Q: The target is a carboxymuconolactone decarboxylase family protein from Sphingobium: MHTQLNWMDAQPAAAKAMMALEGAVLKGAIEKPLAELVRMRVSQMNGCAFCMDMHSHDMIKAGENPQRIFVLSGWRDSPVFSGRERAALAWAEAMTSLASGHPDAAAHEALDAHFTDAEKVELTLLIVTINGWNRFGVGFGMVHPLRN

The starting design is a minibinder of 94 residues: SFKKMKKMIENMKEEVDIADEMGSEDFTQKMINIFAVNFAPEVIEFFTENVPDPSPELKEVLSKLEEAIYNPDDLTKELFDEYVSVLIEEADKN

Predicted starting complex, target first:
């Protein structure tokens, strides 16, 4: 299976723009394990197999409990996520599915309880950025490796 | 054409170098993995079809890139830079 378009070569300016967003995310205070959890969940929602493979692989390499990855799409029904993690996941889902509705009062309240104003903006940038990567990956058919 | 292939390789090298300059080993490796899985197959096919009698050095690089398609974490920044240098040099000969 091959990518349908090597988009990073076809328009390098688009790749550079995405890397600049990633650079801003990296400078923020959102902890790396939480960021990967959000990236993984958004990638599941958007059906980006390339991104799901990359982030799950990196989560396991970093010592993430595989059970948390396996149950992530059902996080509402799982006891293995903290209040801060649940607030971030709720926000990530709401901000990914904007066509289906906007964040409600409960999502805002949970965010307020667990994140500073700066962190709320940083979390939102993380979500925007991973949604952007997902769009290119799905839209132009990026391929993940076969892992043995 | 060799000119177009060289441009593609240079674009990919620049993108990996930008990630490396940001100071994140994880992001640098993610960009290298994108190259290995999504772009290297086209590179391998091009040089295989257009350089019928490759040097031992080029032959080794193409073989290692093929392995990296399936084991992209094995393609370190140092190896990536080495392999790209060989490919660009080969493209410049033609």
């Amino acid at each position: 299976m091959h990518t349908q378009l090597n988009w990073m070569d076809a328009q390098p300016a688009a790749a550079k723009a995405m890397m600049a967003l990633e650079g801003a995310v990296l400078k923020g205070a959102i902890e790396k394990p939480l960021a990967e959890l959000v990236r993984m969940r958004v990638s599941q929602m958007n059906g980006c197999a390339f991104c799901m493979d990359m982030h799950s692989h990196d989560m396991i390499k970093a010592g993430e409990n595989p059970q948390r990855i396996f149950v992530l799409s059902g996080w509402r029904d799982s006891p293995v996520f903290s209040g801060r993690e649940r607030a971030a996941l709720a926000w990530a889902e709401a901000m990914t599915s904007l066509a289906s509705g906007h964040p409600d009062a409960a999502a805002h309240e949970a965010l307020d309880a667990h994140f500073t104003d700066a962190e709320k903006v940083e979390l939102t940038l993380l979500i925007v950025t991973i949604n952007g990567w997902n769009r290119f990956g799905v839209g132009f058919g990026m391929v993940h490796p076969l892992r043995n | 054409s060799f000119k177009k292939m060289k441009k593609m390789i240079e674009n990919m090298k620049e993108e990996v170098d930008i990630a490396d300059e940001m100071g994140s080993e994880d992001f640098t490796q993610k960009m290298i993995n994108i190259f290995a899985v999504n772009f290297a197959p086209e590179v391998i096919e091009f040089f295989t079809e257009n350089v019928p009698d490759p040097s031992p050095e080029l032959k080794e690089v193409l073989s290692k890139l093929e392995e990296a398609i399936y084991n992209p974490d094995d393609l370190t920044k140092e190896l990536f830079d080495e392999y790209v240098s060989v490919l660009i040099e080969e493209a410049d000969k033609n």

Where do they meet?

A: The binder's first two helices cover a largely hydrophobic patch that includes target Met8, Met19, Phe50, Met54 and Trp133, with charged residues such as Lys16, Glu36 and Asp58 nearby. The binder also reaches the target loop from Met142 to Leu146. All structures and binding effects here come from a computer model, not from measurement.

Q: Does the M31Y mutant bind more tightly or more loosely than the starting design?

A: Far more loosely, by prediction. Binder Met31, on the second helix, rests against target Met8 and Met19. With tyrosine, the model cannot place the binder reliably, so there are no new contacts to interpret. A rigid ring with a polar tip may fit poorly between these methionines.

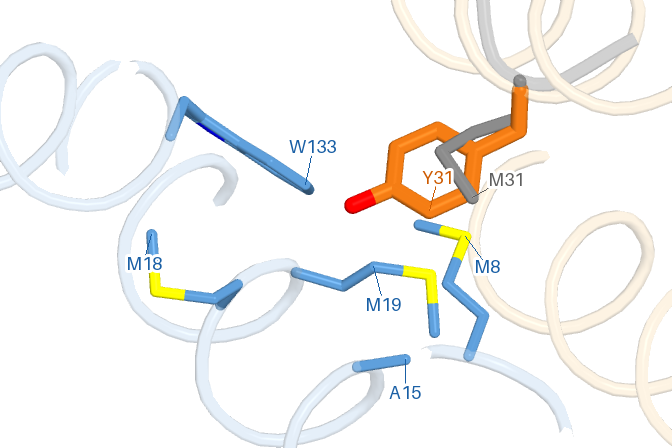
The M31Y replacement near target Met8, Met19 and Trp133, with the old side chain in gray, the new one in orange and target residues in blue. In every panel, a dashed line is a polar contact in that particular model; the text counts only contacts that most of the models share.

Q: After M12L, does the binder hold the target more or less avidly?

A: Much less avidly, the model suggests. Binder Met12, on the first helix, lies against target Met8 and Asp9. Leucine only grazes that methionine, and binder Glu14 stops packing against target Lys16. Leucine is also hydrophobic, but it is shorter and branched, and probably lacks the reach.

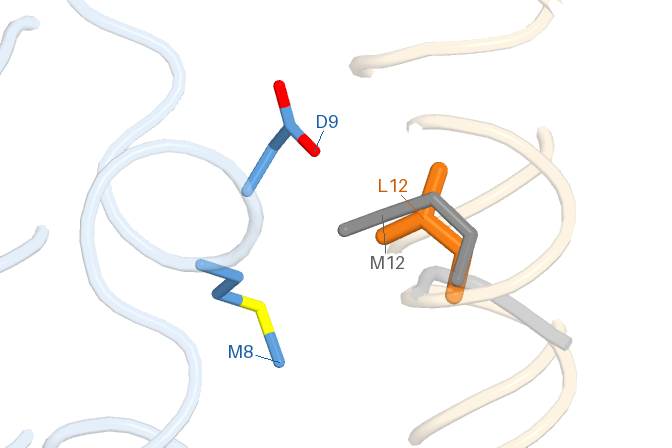
The M12L replacement beside target Met8 and Asp9.

Q: Is P72E better, worse or a tie?

A: Far worse, as computed. Binder Pro72 sits in a loop against target Pro145. Glutamate gives this up for a glancing contact with target Arg147. Binder Tyr70 also leaves target Leu146, and binder Asp73 loses its hydrogen bond to target His57. Proline's rigidity may hold this whole stretch in position.

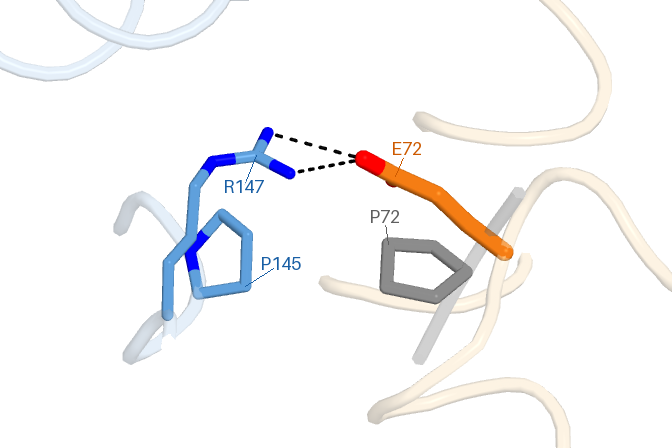
The P72E replacement with target Pro145 and Arg147.

Q: Would M31F make a stronger or a weaker candidate?

A: Weaker, according to the prediction. Phenylalanine touches target Ala15 and Met19, where methionine touches Met8 and Met19, and the binder settles into a different orientation. That suggests the original arrangement does not readily accommodate a ring here, even without a hydroxyl.

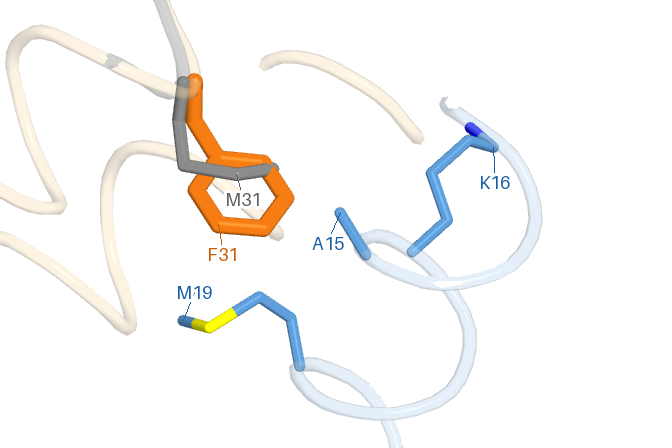
The M31F replacement near target Ala15, Lys16 and Met19, with the old binder laid onto the new pose.

Q: Does D73S tighten or loosen binding?

A: It loosens predicted binding greatly. Asp73, in a binder loop, makes a hydrogen bond to target His57 and a salt bridge with target Lys61. Serine, shorter and uncharged, hardly reaches either, which probably explains the loss. The starting design remains the current lead.

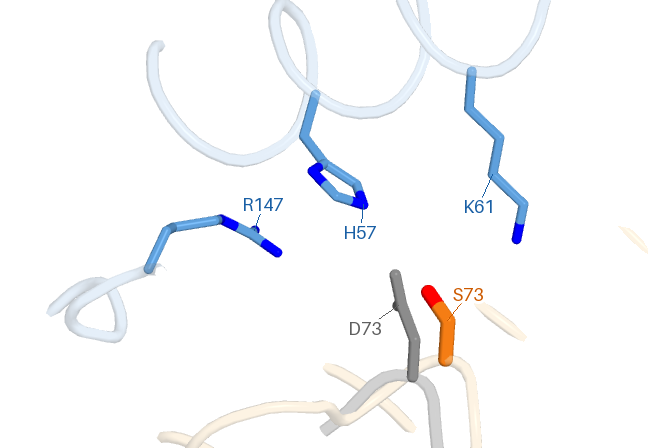
The D73S replacement with target His57, Lys61 and Arg147.

Q: Is binding more or less avid after Q29R?

A: More avid, in the model. Gln29, on the binder's second helix, has no lasting contact with the target, whereas arginine forms a salt bridge with target Asp58. It also comes near the positive charge of target Lys61, but the new pairing apparently outweighs any repulsion. This mutant becomes the current lead.

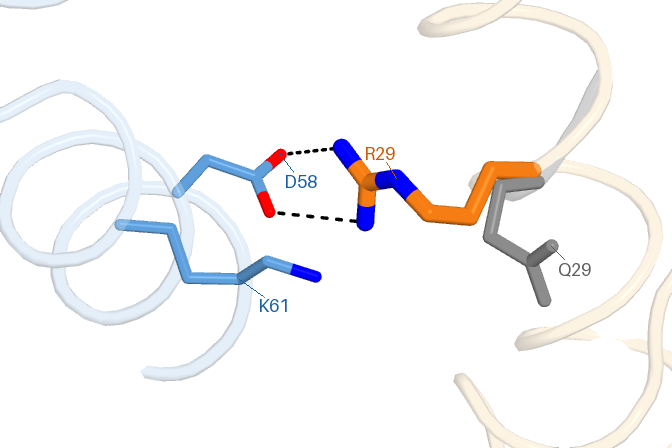
The Q29R replacement beside target Asp58 and Lys61.

Q: Against that lead, how would you label M12I: better, worse or tied?

A: Worse, by prediction. In the current lead, binder Met12 packs against target Met8, which isoleucine only brushes. As with leucine, a shorter, branched side chain seems unable to span the gap.

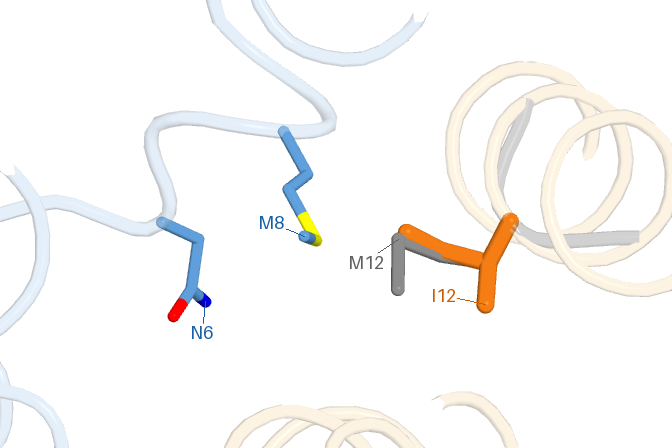
The M12I replacement near target Asn6 and Met8.

Q: Is the S24D mutant a stronger or a weaker candidate?

A: Stronger, as modelled. Ser24, in the loop between the binder's first two helices, scarcely meets target Leu26. Aspartate rests against that leucine and forms a salt bridge with target Lys32, so the gain plausibly comes from closer packing and complementary charge. The current lead now carries S24D and Q29R.

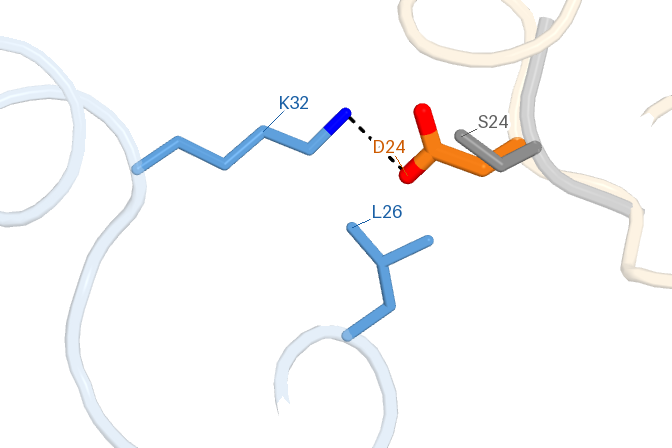
The S24D replacement with target Leu26 and Lys32.

Q: Does D73A bind more tightly or more loosely than the current lead?

A: Much more loosely, the model predicts. In this lead, binder Asp73 hydrogen-bonds to target His57. Alanine has no polar side chain to offer and makes no persistent contact. Packing is also lost between binder Arg29 and target Lys61, and between binder Ile34 and target Met54, so the aspartate may help seat the second helix too.

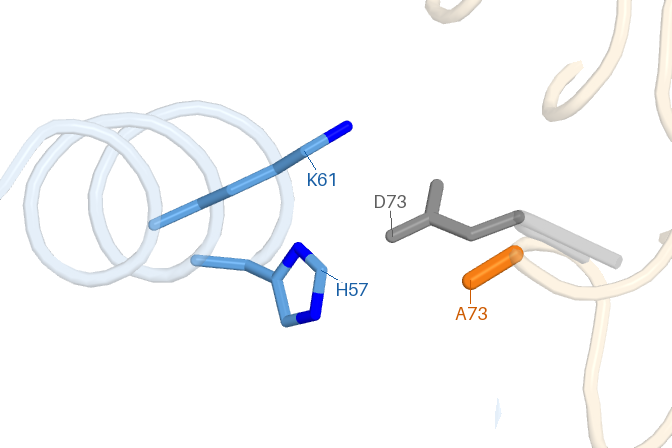
The D73A replacement with target His57 and Lys61.

Q: With D24E, is the target bound more or less avidly?

A: Less avidly, by computation. Glutamate keeps both the packing against target Leu26 and the salt bridge with Lys32, so its own contacts do not explain the drop. Binder Arg29 does lose its packing against target Lys61, perhaps because the longer acid shifts the fit.

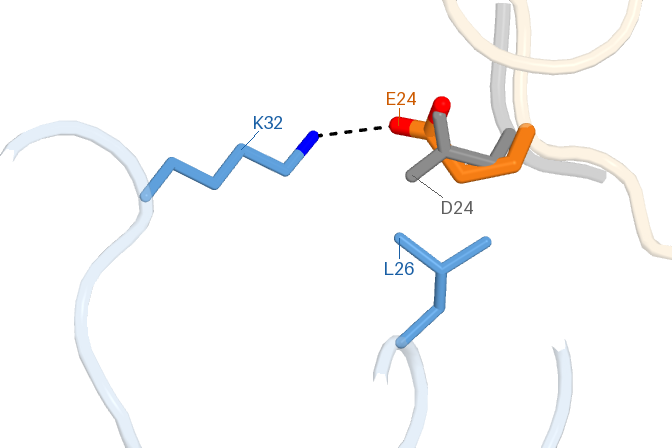
The D24E replacement beside target Leu26 and Lys32.

Q: Does F27Y count as better, worse or a tie?

A: Far worse, in the prediction. Phe27, on the binder's second helix, nestles among target Met19, Glu22, Leu26 and Trp133. The mutant has no dependable modelled placement. Tyrosine adds only a hydroxyl, so the likely problem is too little room, or no hydrogen-bonding partner, in this mostly nonpolar pocket.

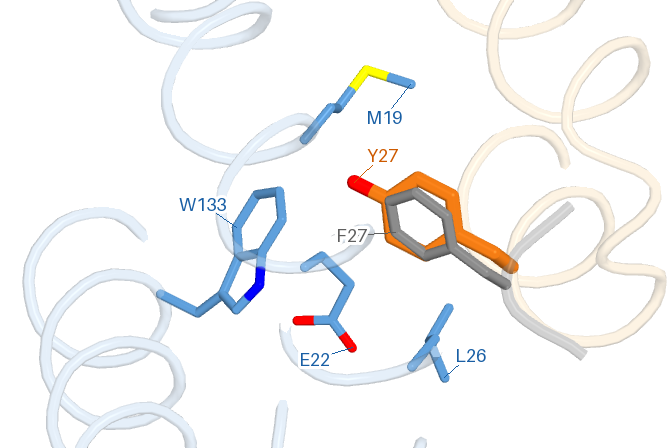
The F27Y replacement among target Met19, Glu22, Leu26 and Trp133.

Q: Would D73N be a stronger or a weaker binder?

A: Weaker is the expectation. Asparagine is about the size of aspartate and keeps the hydrogen bond to target His57, which may be why it costs less than serine or alanine. The contacts leave the remaining loss unexplained, though the missing negative charge near target Lys61 is a possible cause.

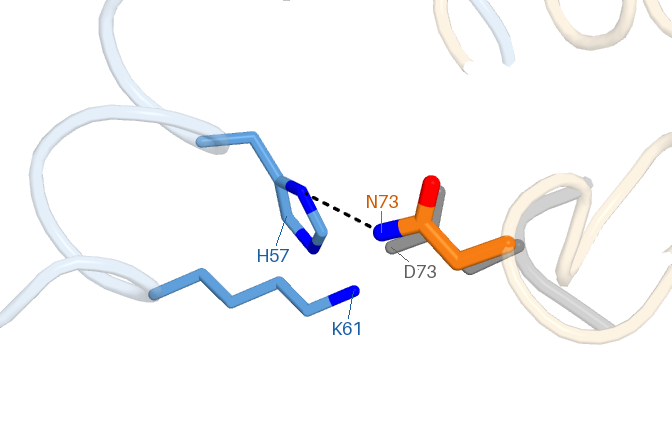
The D73N replacement with target His57 and Lys61.

Q: Is binding tighter or looser with E14D?

A: Neither; predicted binding is about the same. Glu14, on the binder's first helix, forms a salt bridge with target Lys16, and aspartate does too. This pairing seems to tolerate either length. The current lead keeps glutamate.

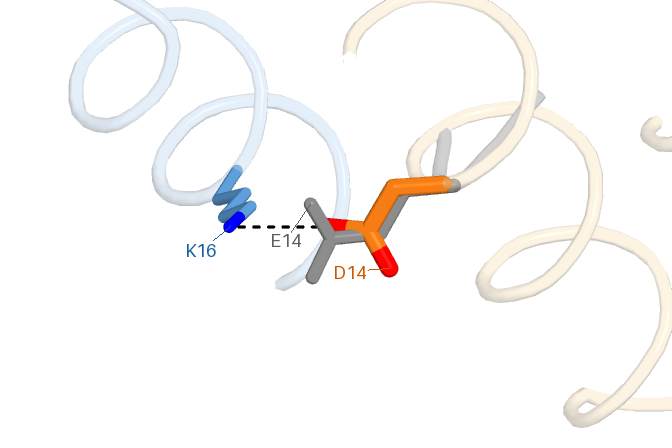
The E14D replacement beside target Lys16.

Q: After M8A in the binder, is binding more or less avid?

A: Apparently neither, as computed. The binder's own Met8, on its first helix, lies against target Asp9, which alanine only skims. Binder Glu14 gains packing against target Lys16, while binder Ile34 and Phe39 lose it against target Met54 and Asn6, respectively. These shifts may be minor or may cancel out. The replacement is not carried forward.

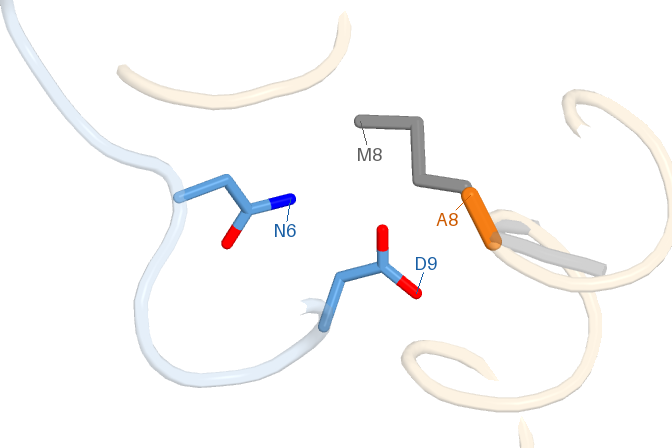
The binder's M8A replacement near target Asn6 and Asp9.

Q: Which label fits K30R: better, worse or tie?

A: Better, the model says. Lys30, on the binder's second helix, forms salt bridges with target Glu36 and Asp58, close to the like charge of target Arg39. Arginine keeps all of this, while its packing partners on the target become Met54 and His55 instead of Met54 and Asp58. Its broad, flat charged group may fill the site more fully. K30R joins the current lead.

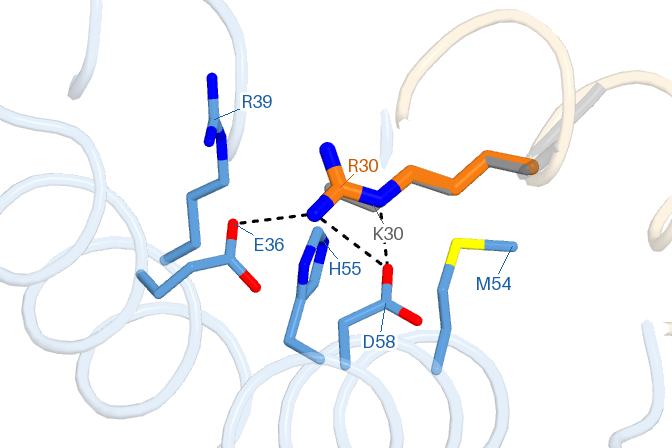
The K30R replacement among target Glu36, Arg39, Met54, His55 and Asp58.

Q: Does R30V give a stronger or a weaker candidate?

A: A much weaker one, by prediction. Valine still touches target Met54, but loses both salt bridges and the contact with His55. Binder Phe27 also parts from target Leu26, and a new contact between binder Phe39 and target Asp9 does not compensate. The position appears to need a long, positively charged side chain.

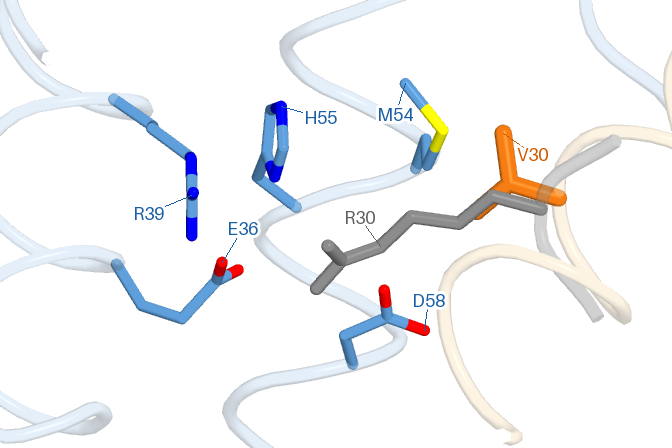
The R30V replacement among target Glu36, Arg39, Met54, His55 and Asp58.

Q: Which design is best overall?

A: The one combining S24D, Q29R and K30R: SFKKMKKMIENMKEEVDIADEMGDEDFTRRMINIFAVNFAPEVIEFFTENVPDPSPELKEVLSKLEEAIYNPDDLTKELFDEYVSVLIEEADKN

It is predicted to bind far better than the starting design, and its interface is modelled with confidence.

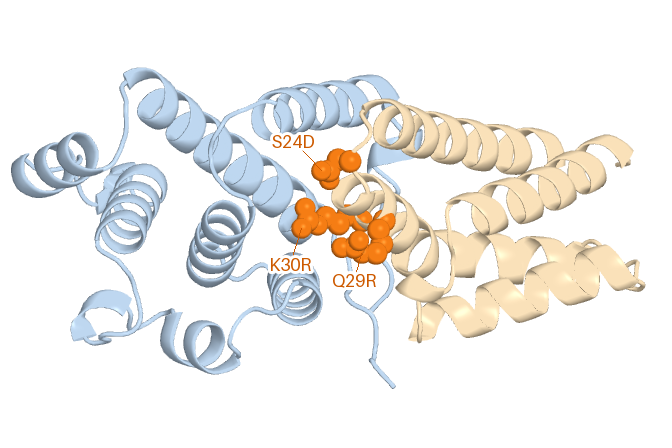
The whole final complex, with the target in pale blue, the binder in pale orange and side chains that differ from the start as orange spheres.

Q: What does this target want from a binder?

A: The predictions favor a closely fitted hydrophobic center: binder Met12 against target Met8, binder Met31 against target Met8 and Met19, and binder Phe27 in the pocket by target Trp133. Binder Ile34, Val37 and Asn38 extend the interface to the target's loop, though no mutant tests them.

Around that center, they favor complementary charges of particular lengths: aspartate at binder position 24 for target Lys32, arginine at 29 for target Asp58, and arginine at 30 for target Glu36 and Asp58. They also favor keeping binder Pro72 against target Pro145 and binder Asp73 at target His57. The binder is more forgiving at position 8, which accepts alanine, and at 14, which accepts either acid.

The predictions argue against leucine or isoleucine at binder position 12, aromatic rings at 31, a hydroxyl on the ring at 27, the longer acid at 24, a short nonpolar residue at 30, glutamate at 72, and neutral replacements at 73.